The heavy metal sensor from the periplasm of Campylobacter iguaniorum poses a mixed chemical problem. Its binding site combines an exposed strand, greasy leucine and isoleucine side chains, and a helix studded with positive charges. A binder has to accommodate backbone hydrogen bonding, hydrophobic packing and charge in one small area.

The target sequence is: MRIFIIFFMLFAFAFGDGHKYKHKYIYNNDLSFLDLSQNQQEEIKNILKNYSKKLKHLRELKDDIEDEKEDLFEESEFDKDKFIELQTDYEMTLLSLQAELLAQIHAVLDKKQRKQLSKNLEHWNIR

The starting design, a 65-residue minibinder, is: SRRRRRRRLRARLARRAARRVVPNPGHIEVVGDDDDDNAIVVVVDGNGRFHIIEVEFDDDDDDDD

All structures and binding outcomes here come from computation, not measurement. Each variant is built on the running best and compared with it, beginning with the starting design.

What happens with E29F and E54D? Binder E29, in the first strand, forms salt bridges with target K45 and K49. Binder E54, in the third strand, hydrogen-bonds to target N28 and the I26 backbone.

Result: The pair is computed to be strongly unfavorable, and no reliable bound structure emerges. Phenylalanine cannot pair with lysine as an acid does, though the shorter side chain at 54 may also matter.

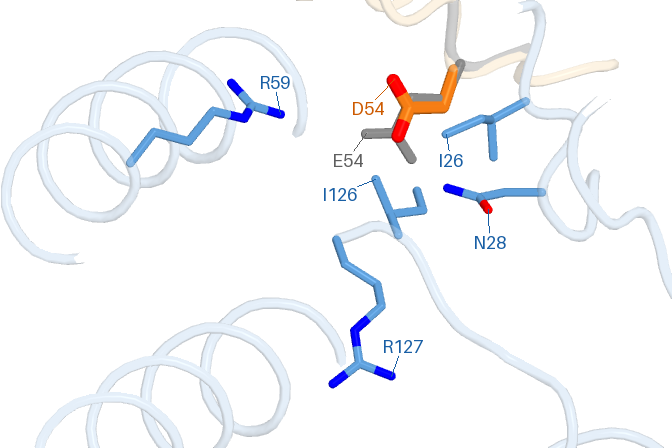
E54D overlaid on the earlier pose near target I26 and N28, with the old side chain gray, the new one orange and target residues blue. Only one of the repeated predictions is pictured each time, with dashes for its possible hydrogen bonds; the text counts only contacts that most of the models share.

What about D35S and D65S? Binder D35, in a loop, pairs with target K56, while D65 at the chain's end has no lasting contact.

Result: This variant is predicted to destabilize the complex. S35 only grazes target R59, and S65 stays unengaged. The lost salt bridge is a plausible cause, although contacts with target Y25 and Y27 also disappear.

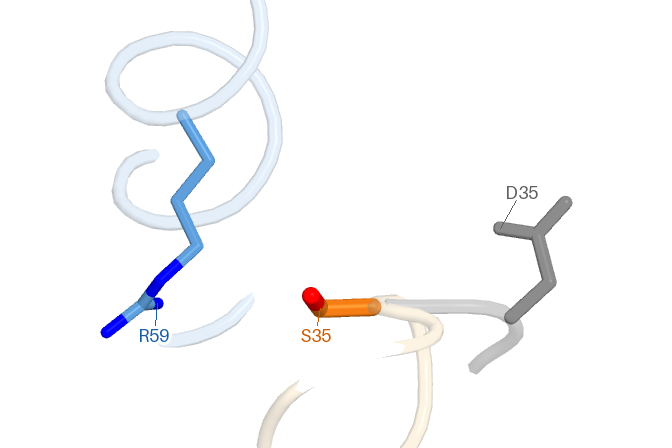
D35S near target R59, with the old binder overlaid on the new pose.

How do I52L and V55R fare? In the binder's third strand, I52 rests against target L31, L48 and I126, and V55 against target Y25.

Result: They are predicted to be very harmful, leaving the binding mode uncertain. Both replace beta-branched residues, which suit strands, so the strand itself may suffer.

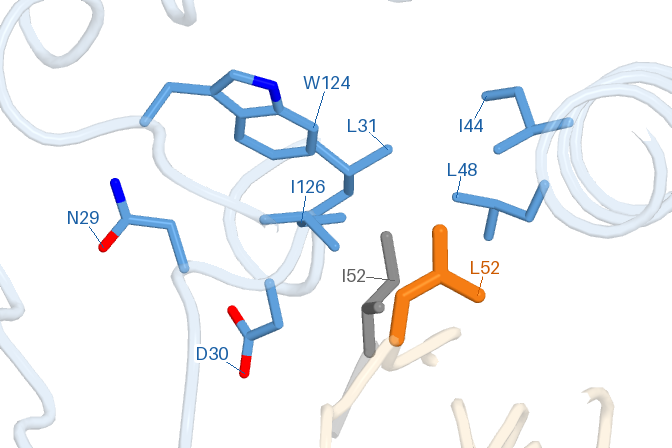
I52L overlaid on the earlier pose near target L31, L48 and I126.

What follows from E29W and D34Y? Binder E29 pairs with target K45 and K49, and the binder's loop residue D34 just brushes target K56.

Result: The combination is computed to be highly unfavorable, with no dependable placement on the target. Trading acids for bulky rings probably suits this lysine-rich helix poorly.

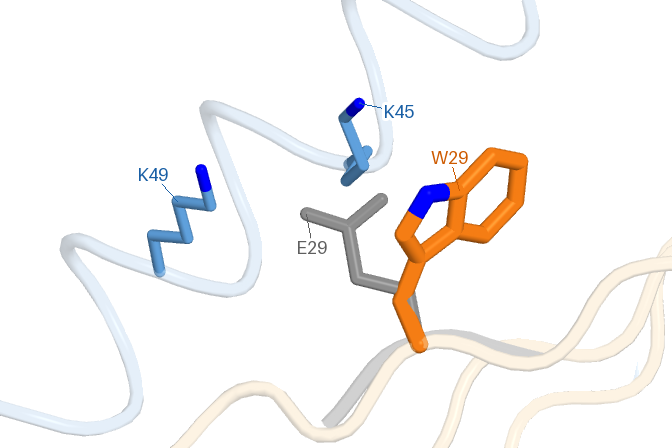
E29W overlaid on the earlier pose beside target K45 and K49.

What do V55W and E56D do? Binder V55 touches target Y25, while binder E56 lies against target I26 and bonds backbone to backbone with target K24.

Result: The change is predicted to be harmless but brings no gain, so it is not kept. W55 still meets Y25, and D56 keeps the backbone bond while leaning on K24. This end of the strand apparently has room for different shapes.

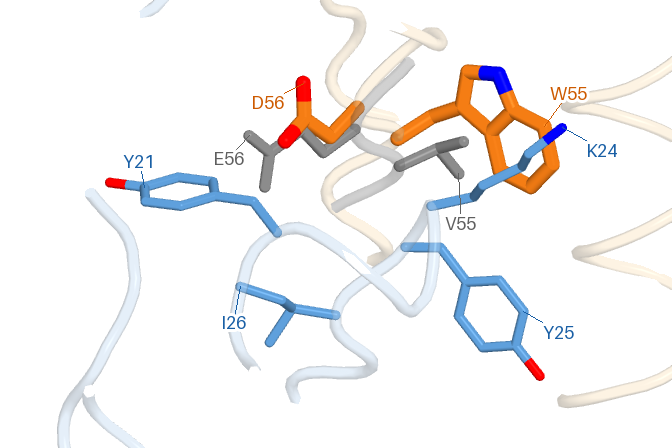
V55W and E56D with target K24, Y25 and I26.

How does the design respond to V31L and F50M? Binder V31, in the first strand, touches target K45 and K49. Binder F50, in the third, sits among target L31, L36, Q41 and I44, its backbone bonded to target L31 and S32.

Result: These mutations are predicted to stabilize the complex, and both enter the running best. Binder L31 now reaches target L48 as well as K49. M50 keeps the S32 backbone bond and the packing with L36, Q41 and I44. A longer leucine and a flexible methionine may fit this greasy patch better, but their contributions cannot be separated.

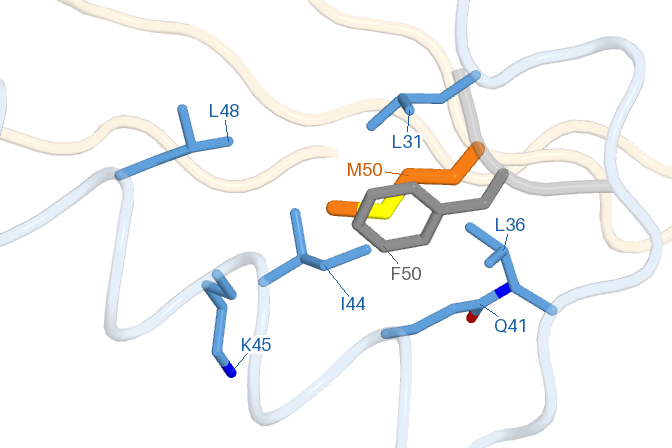
F50M among target L31, L36, Q41 and I44.

What is the effect of L9V and D33E? Binder L9, in the helix, contacts target Y21, and binder D33, in the loop, pairs with target K56.

Result: The variant is computed to be strongly unfavorable. V9 loses its contact, and E33 makes a backbone hydrogen bond with target S52. Binder D35 also leaves K56, and the loop picks up target Y90 and R127. The longer acid may displace the loop despite preserving its charge.

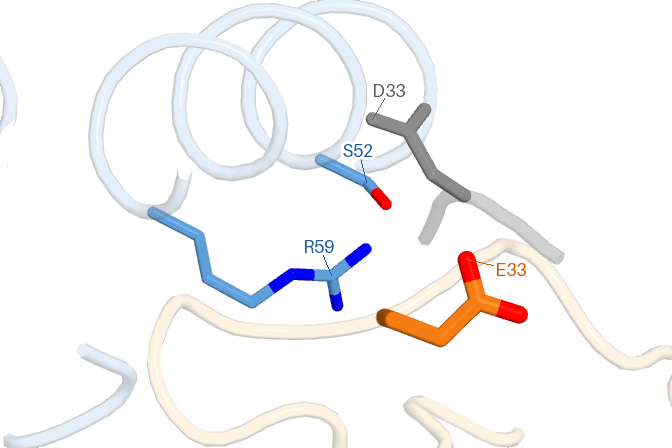
D33E near target S52 and R59, with the old binder overlaid on the new pose.

What comes of L31R and I52V? Binder L31 lies against target L48 and K49. Binder I52 touches target L31 and L48 and shares a backbone bond with target N28.

Result: A large destabilization of the complex is predicted, with no trustworthy pose. Arginine brings positive charge to a leucine and a lysine, while valine offers less hydrophobic surface, so either could contribute.

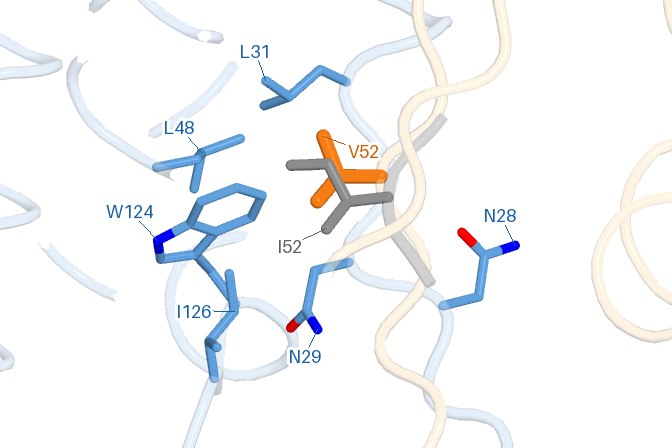
I52V with target L31, L48, W124 and I126.

What about E29H with R49N? Binder E29 now pairs with target K45. Binder R49, in the third strand, touches target S32, hydrogen-bonds to the target L34 backbone and pairs with target D35.

Result: This pair is predicted to be harmful. H29 still touches K45 and N49 still touches S32, but the salt bridges and the L34 bond are gone. Contact alone seems a poor substitute for complementary charge.

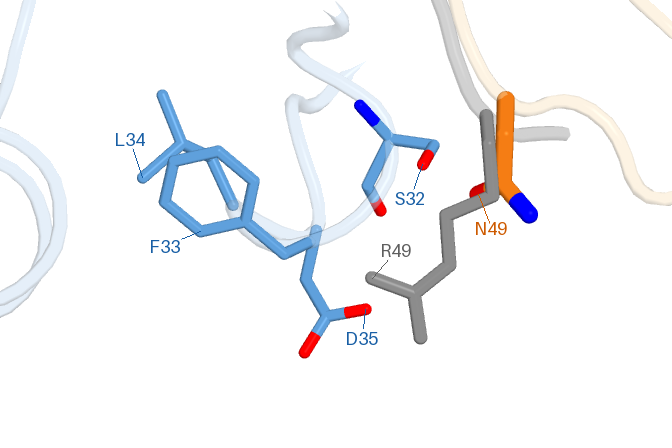
R49N beside target S32, L34 and D35.

How do R20K and V42A turn out? Binder R20, in the helix, skims target Y25, and binder V42, in the second strand, skims target L48.

Result: They are computed to be unfavorable. K20 has no persistent contact, and A42 touches target K45. Elsewhere, binder D36 loses its salt bridge to target R59 and binder M50 leaves target L36, suggesting an indirect effect on the fit.

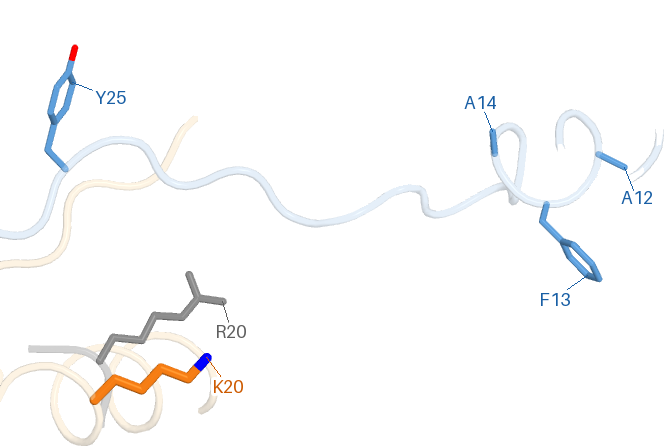
R20K near target F13 and Y25.

What happens with A17Y and V42I? Binder A17, in the helix, rests on target Y25, and binder V42 only grazes target L48.

Result: The mutations are predicted to be very harmful. Y17 still meets Y25 and I42 packs against target K45 and L48, but binder V21 and I53 lose Y25. Crowding is possible, though the contacts do not explain so large a decline.

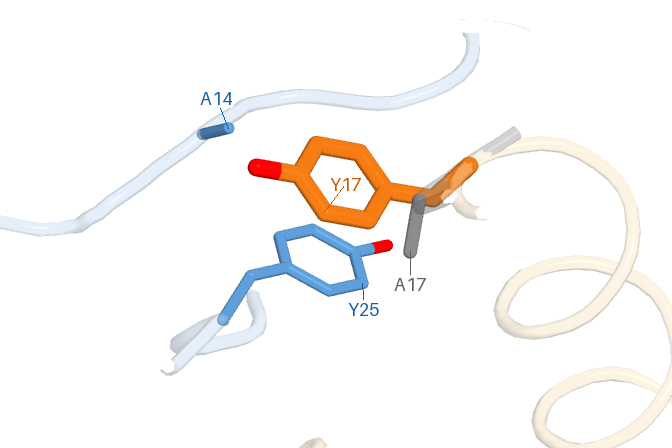
A17Y near target A14 and Y25.

What do M50H and E54W bring? Binder M50 nestles against target L36, Q41 and I44, and binder E54 bonds backbone to backbone with target I26.

Result: This variant is computed to be highly unfavorable, and its position on the target is unresolved. Polar histidine may suit the greasy patch badly, and tryptophan may be too bulky at 54.

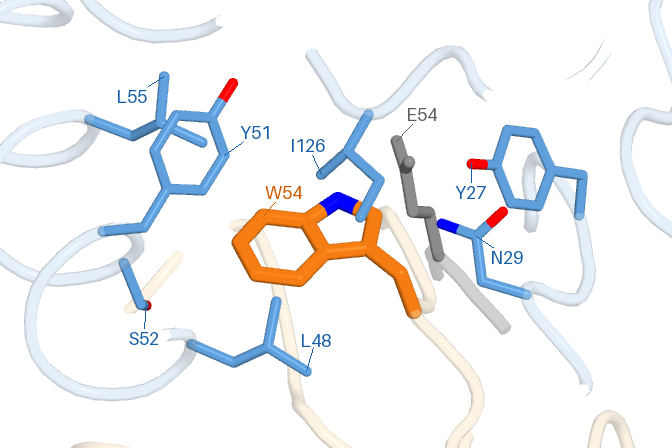
E54W with target Y27, L48, Y51 and I126.

How about L9R and D33P? Binder L9 touches target Y21, and binder D33 forms a salt bridge with target K56.

Result: The pair is predicted to be harmless, with no real improvement, and is set aside. R9 has no stable contact, while P33 lies against target K53 and K56. Neither original contact looks essential, so losing Y21 probably does not account for the earlier result with L9V and D33E.

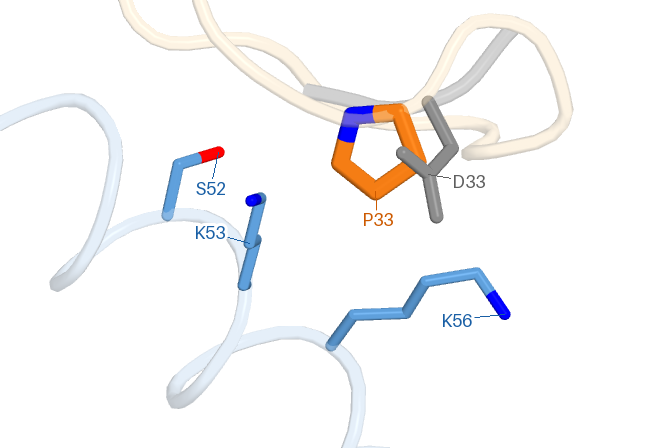
D33P beside target S52, K53 and K56.

What follows from N38Q and E54Q? Binder N38, in the second strand, touches target R59, and binder E54 has its backbone bond to target I26.

Result: The change is computed to be neutral, and the running best stands. Q38 adds a hydrogen bond to R59, and the backbone of Q54 bonds to target Y27 instead. Losses elsewhere, including binder I52's bond to target N28, may offset any gain.

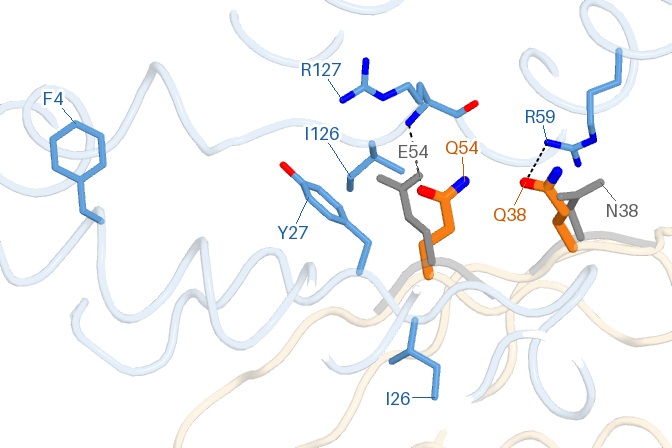
N38Q and E54Q with target I26, Y27 and R59.

What is the effect of E29K and R49Y? Binder E29 pairs with target K45, and binder R49 engages target S32, L34 and D35.

Result: They are predicted to destabilize the complex severely, and no credible pose remains. Lysine at 29 would face a like charge, and tyrosine cannot replace arginine's salt bridge.

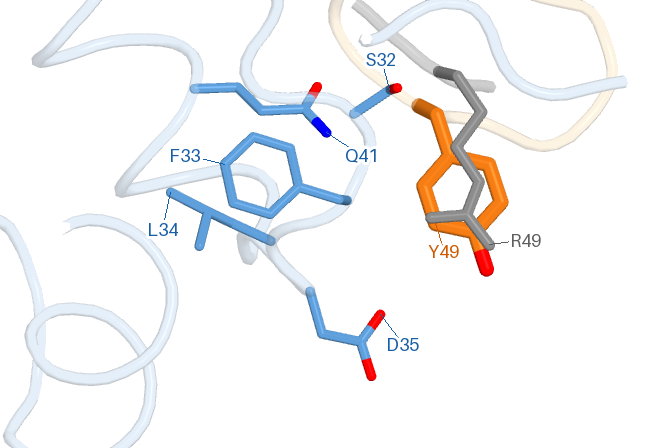
R49Y near target S32, L34 and D35.

How do L31Q and R49M fare? Binder L31 contacts target L48 and K49, while binder R49 reaches target S32, L34 and D35.

Result: The pair is computed to be strongly unfavorable, with no well-defined complex. A likely reason is mismatched chemistry, with a polar group against leucine and a nonpolar one near aspartate.

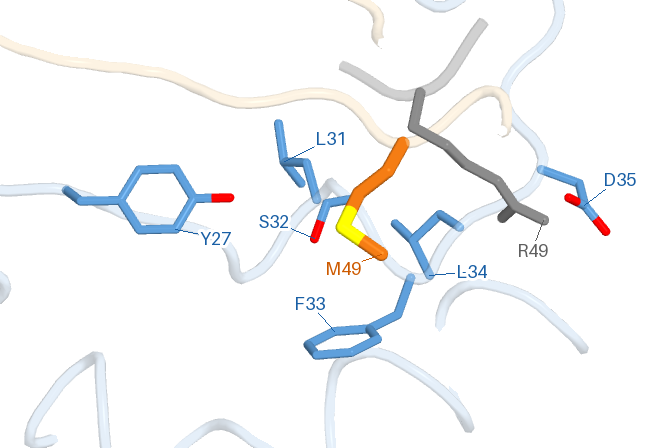
R49M overlaid on the earlier pose near target S32, L34 and D35.

What about G32N and G48Y? Binder G32, in the loop, brushes target S52. Binder G48, in the third strand, makes a backbone hydrogen bond with target Q41.

Result: These mutations are predicted to be very harmful, and the binder cannot be placed reliably. Glycine permits close approach and unusual backbone angles, which either position may need.

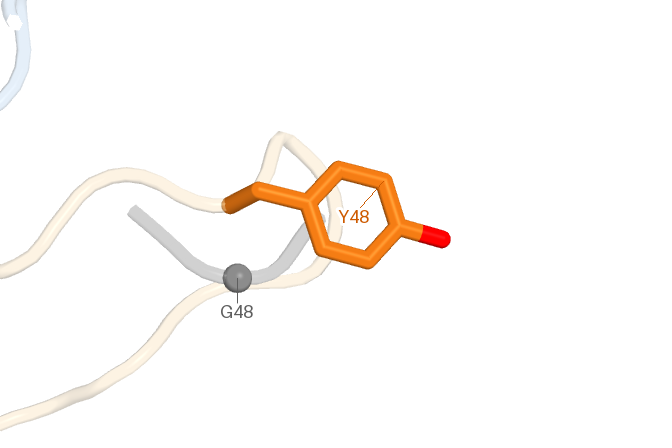
G48Y overlaid on the earlier pose, with no target residue near enough to be drawn.

What comes of E29D and E54Q? Binder E29 pairs with target K45, and binder E54 bonds through its backbone to target I26.

Result: The combination is predicted to be helpful and becomes the running best. D29 keeps the salt bridge, and Q54 hydrogen-bonds to the backbone of target R127. Binder M50 gains a backbone bond with target L31, and binder H51 bonds to target D30. The shorter acid may seat the strands better. E54Q was neutral alongside N38Q, which hints at a role for E29D without isolating it.

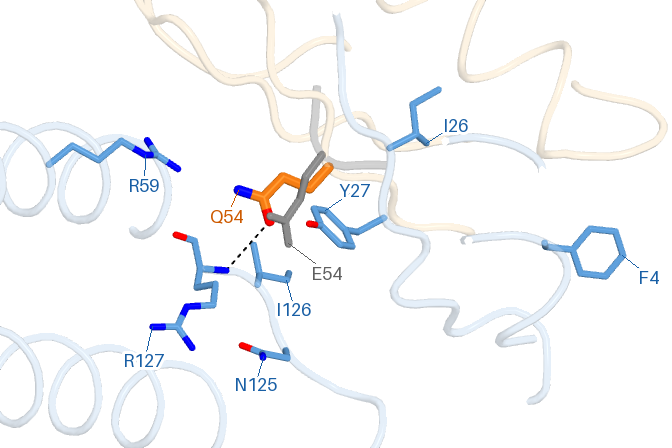
E54Q with target I26, Y27 and R127.

What happens with D36S and I52V? Binder D36, in the loop, touches target K56 and pairs with R59. Binder I52 packs against target N29, L31, L48 and W124.

Result: The variant is computed to be unfavorable. S36 has no lasting contact, and binder D33 and D35 lose their K56 salt bridges, although binder D34 gains one. V52 retains L31, L48 and W124, so the rearranged loop may be the larger cost.

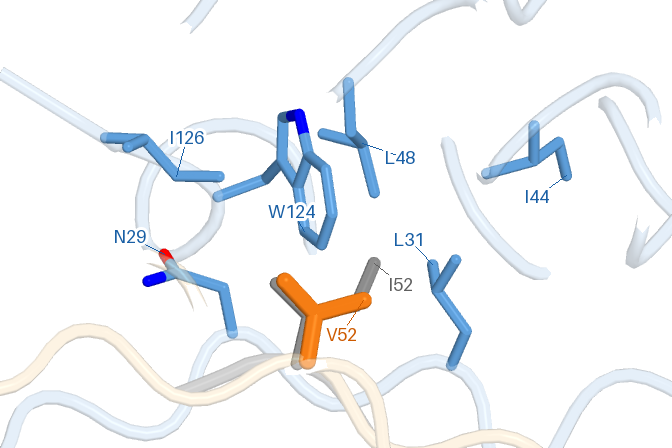
I52V among target L31, L48, W124 and I126.

The best design overall carries E29D, V31L, F50M and E54Q. It is predicted to bind far better than the start, with a confidently modelled interface.

Its sequence is: SRRRRRRRLRARLARRAARRVVPNPGHIDVLGDDDDDNAIVVVVDGNGRMHIIQVEFDDDDDDDD

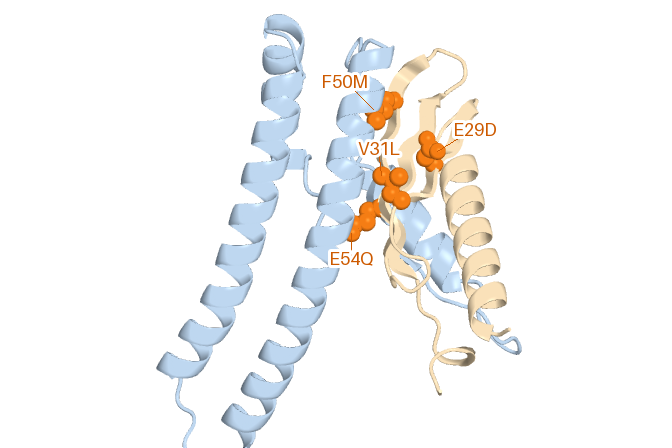
The final complex, with the target pale blue, the binder pale orange and the mutated side chains as orange spheres.

The predictions favor a binder strand laid against target D30 to S32, with hydrophobic side chains anchoring it. Binder M50 meets target L36, Q41 and I44, while binder L31, I40 and I52 gather around target L48. Around that core, they favor an acid at binder 29 facing target K45, and loop aspartates, particularly binder D35 and D36, facing target K56 and R59. Hydrogen bonds from binder N38, H51 and Q54 reach target R59, D30 and R127.

They also favor retaining the binder's glycines at 32 and 48 and its arginine at 49, while positions 55 and 56 appear more forgiving. The changes to avoid are loss of the acid at 29, polar or charged residues at 31 and 50, and replacement of I52. Because mutations always came in pairs, each preference for a single position remains an inference.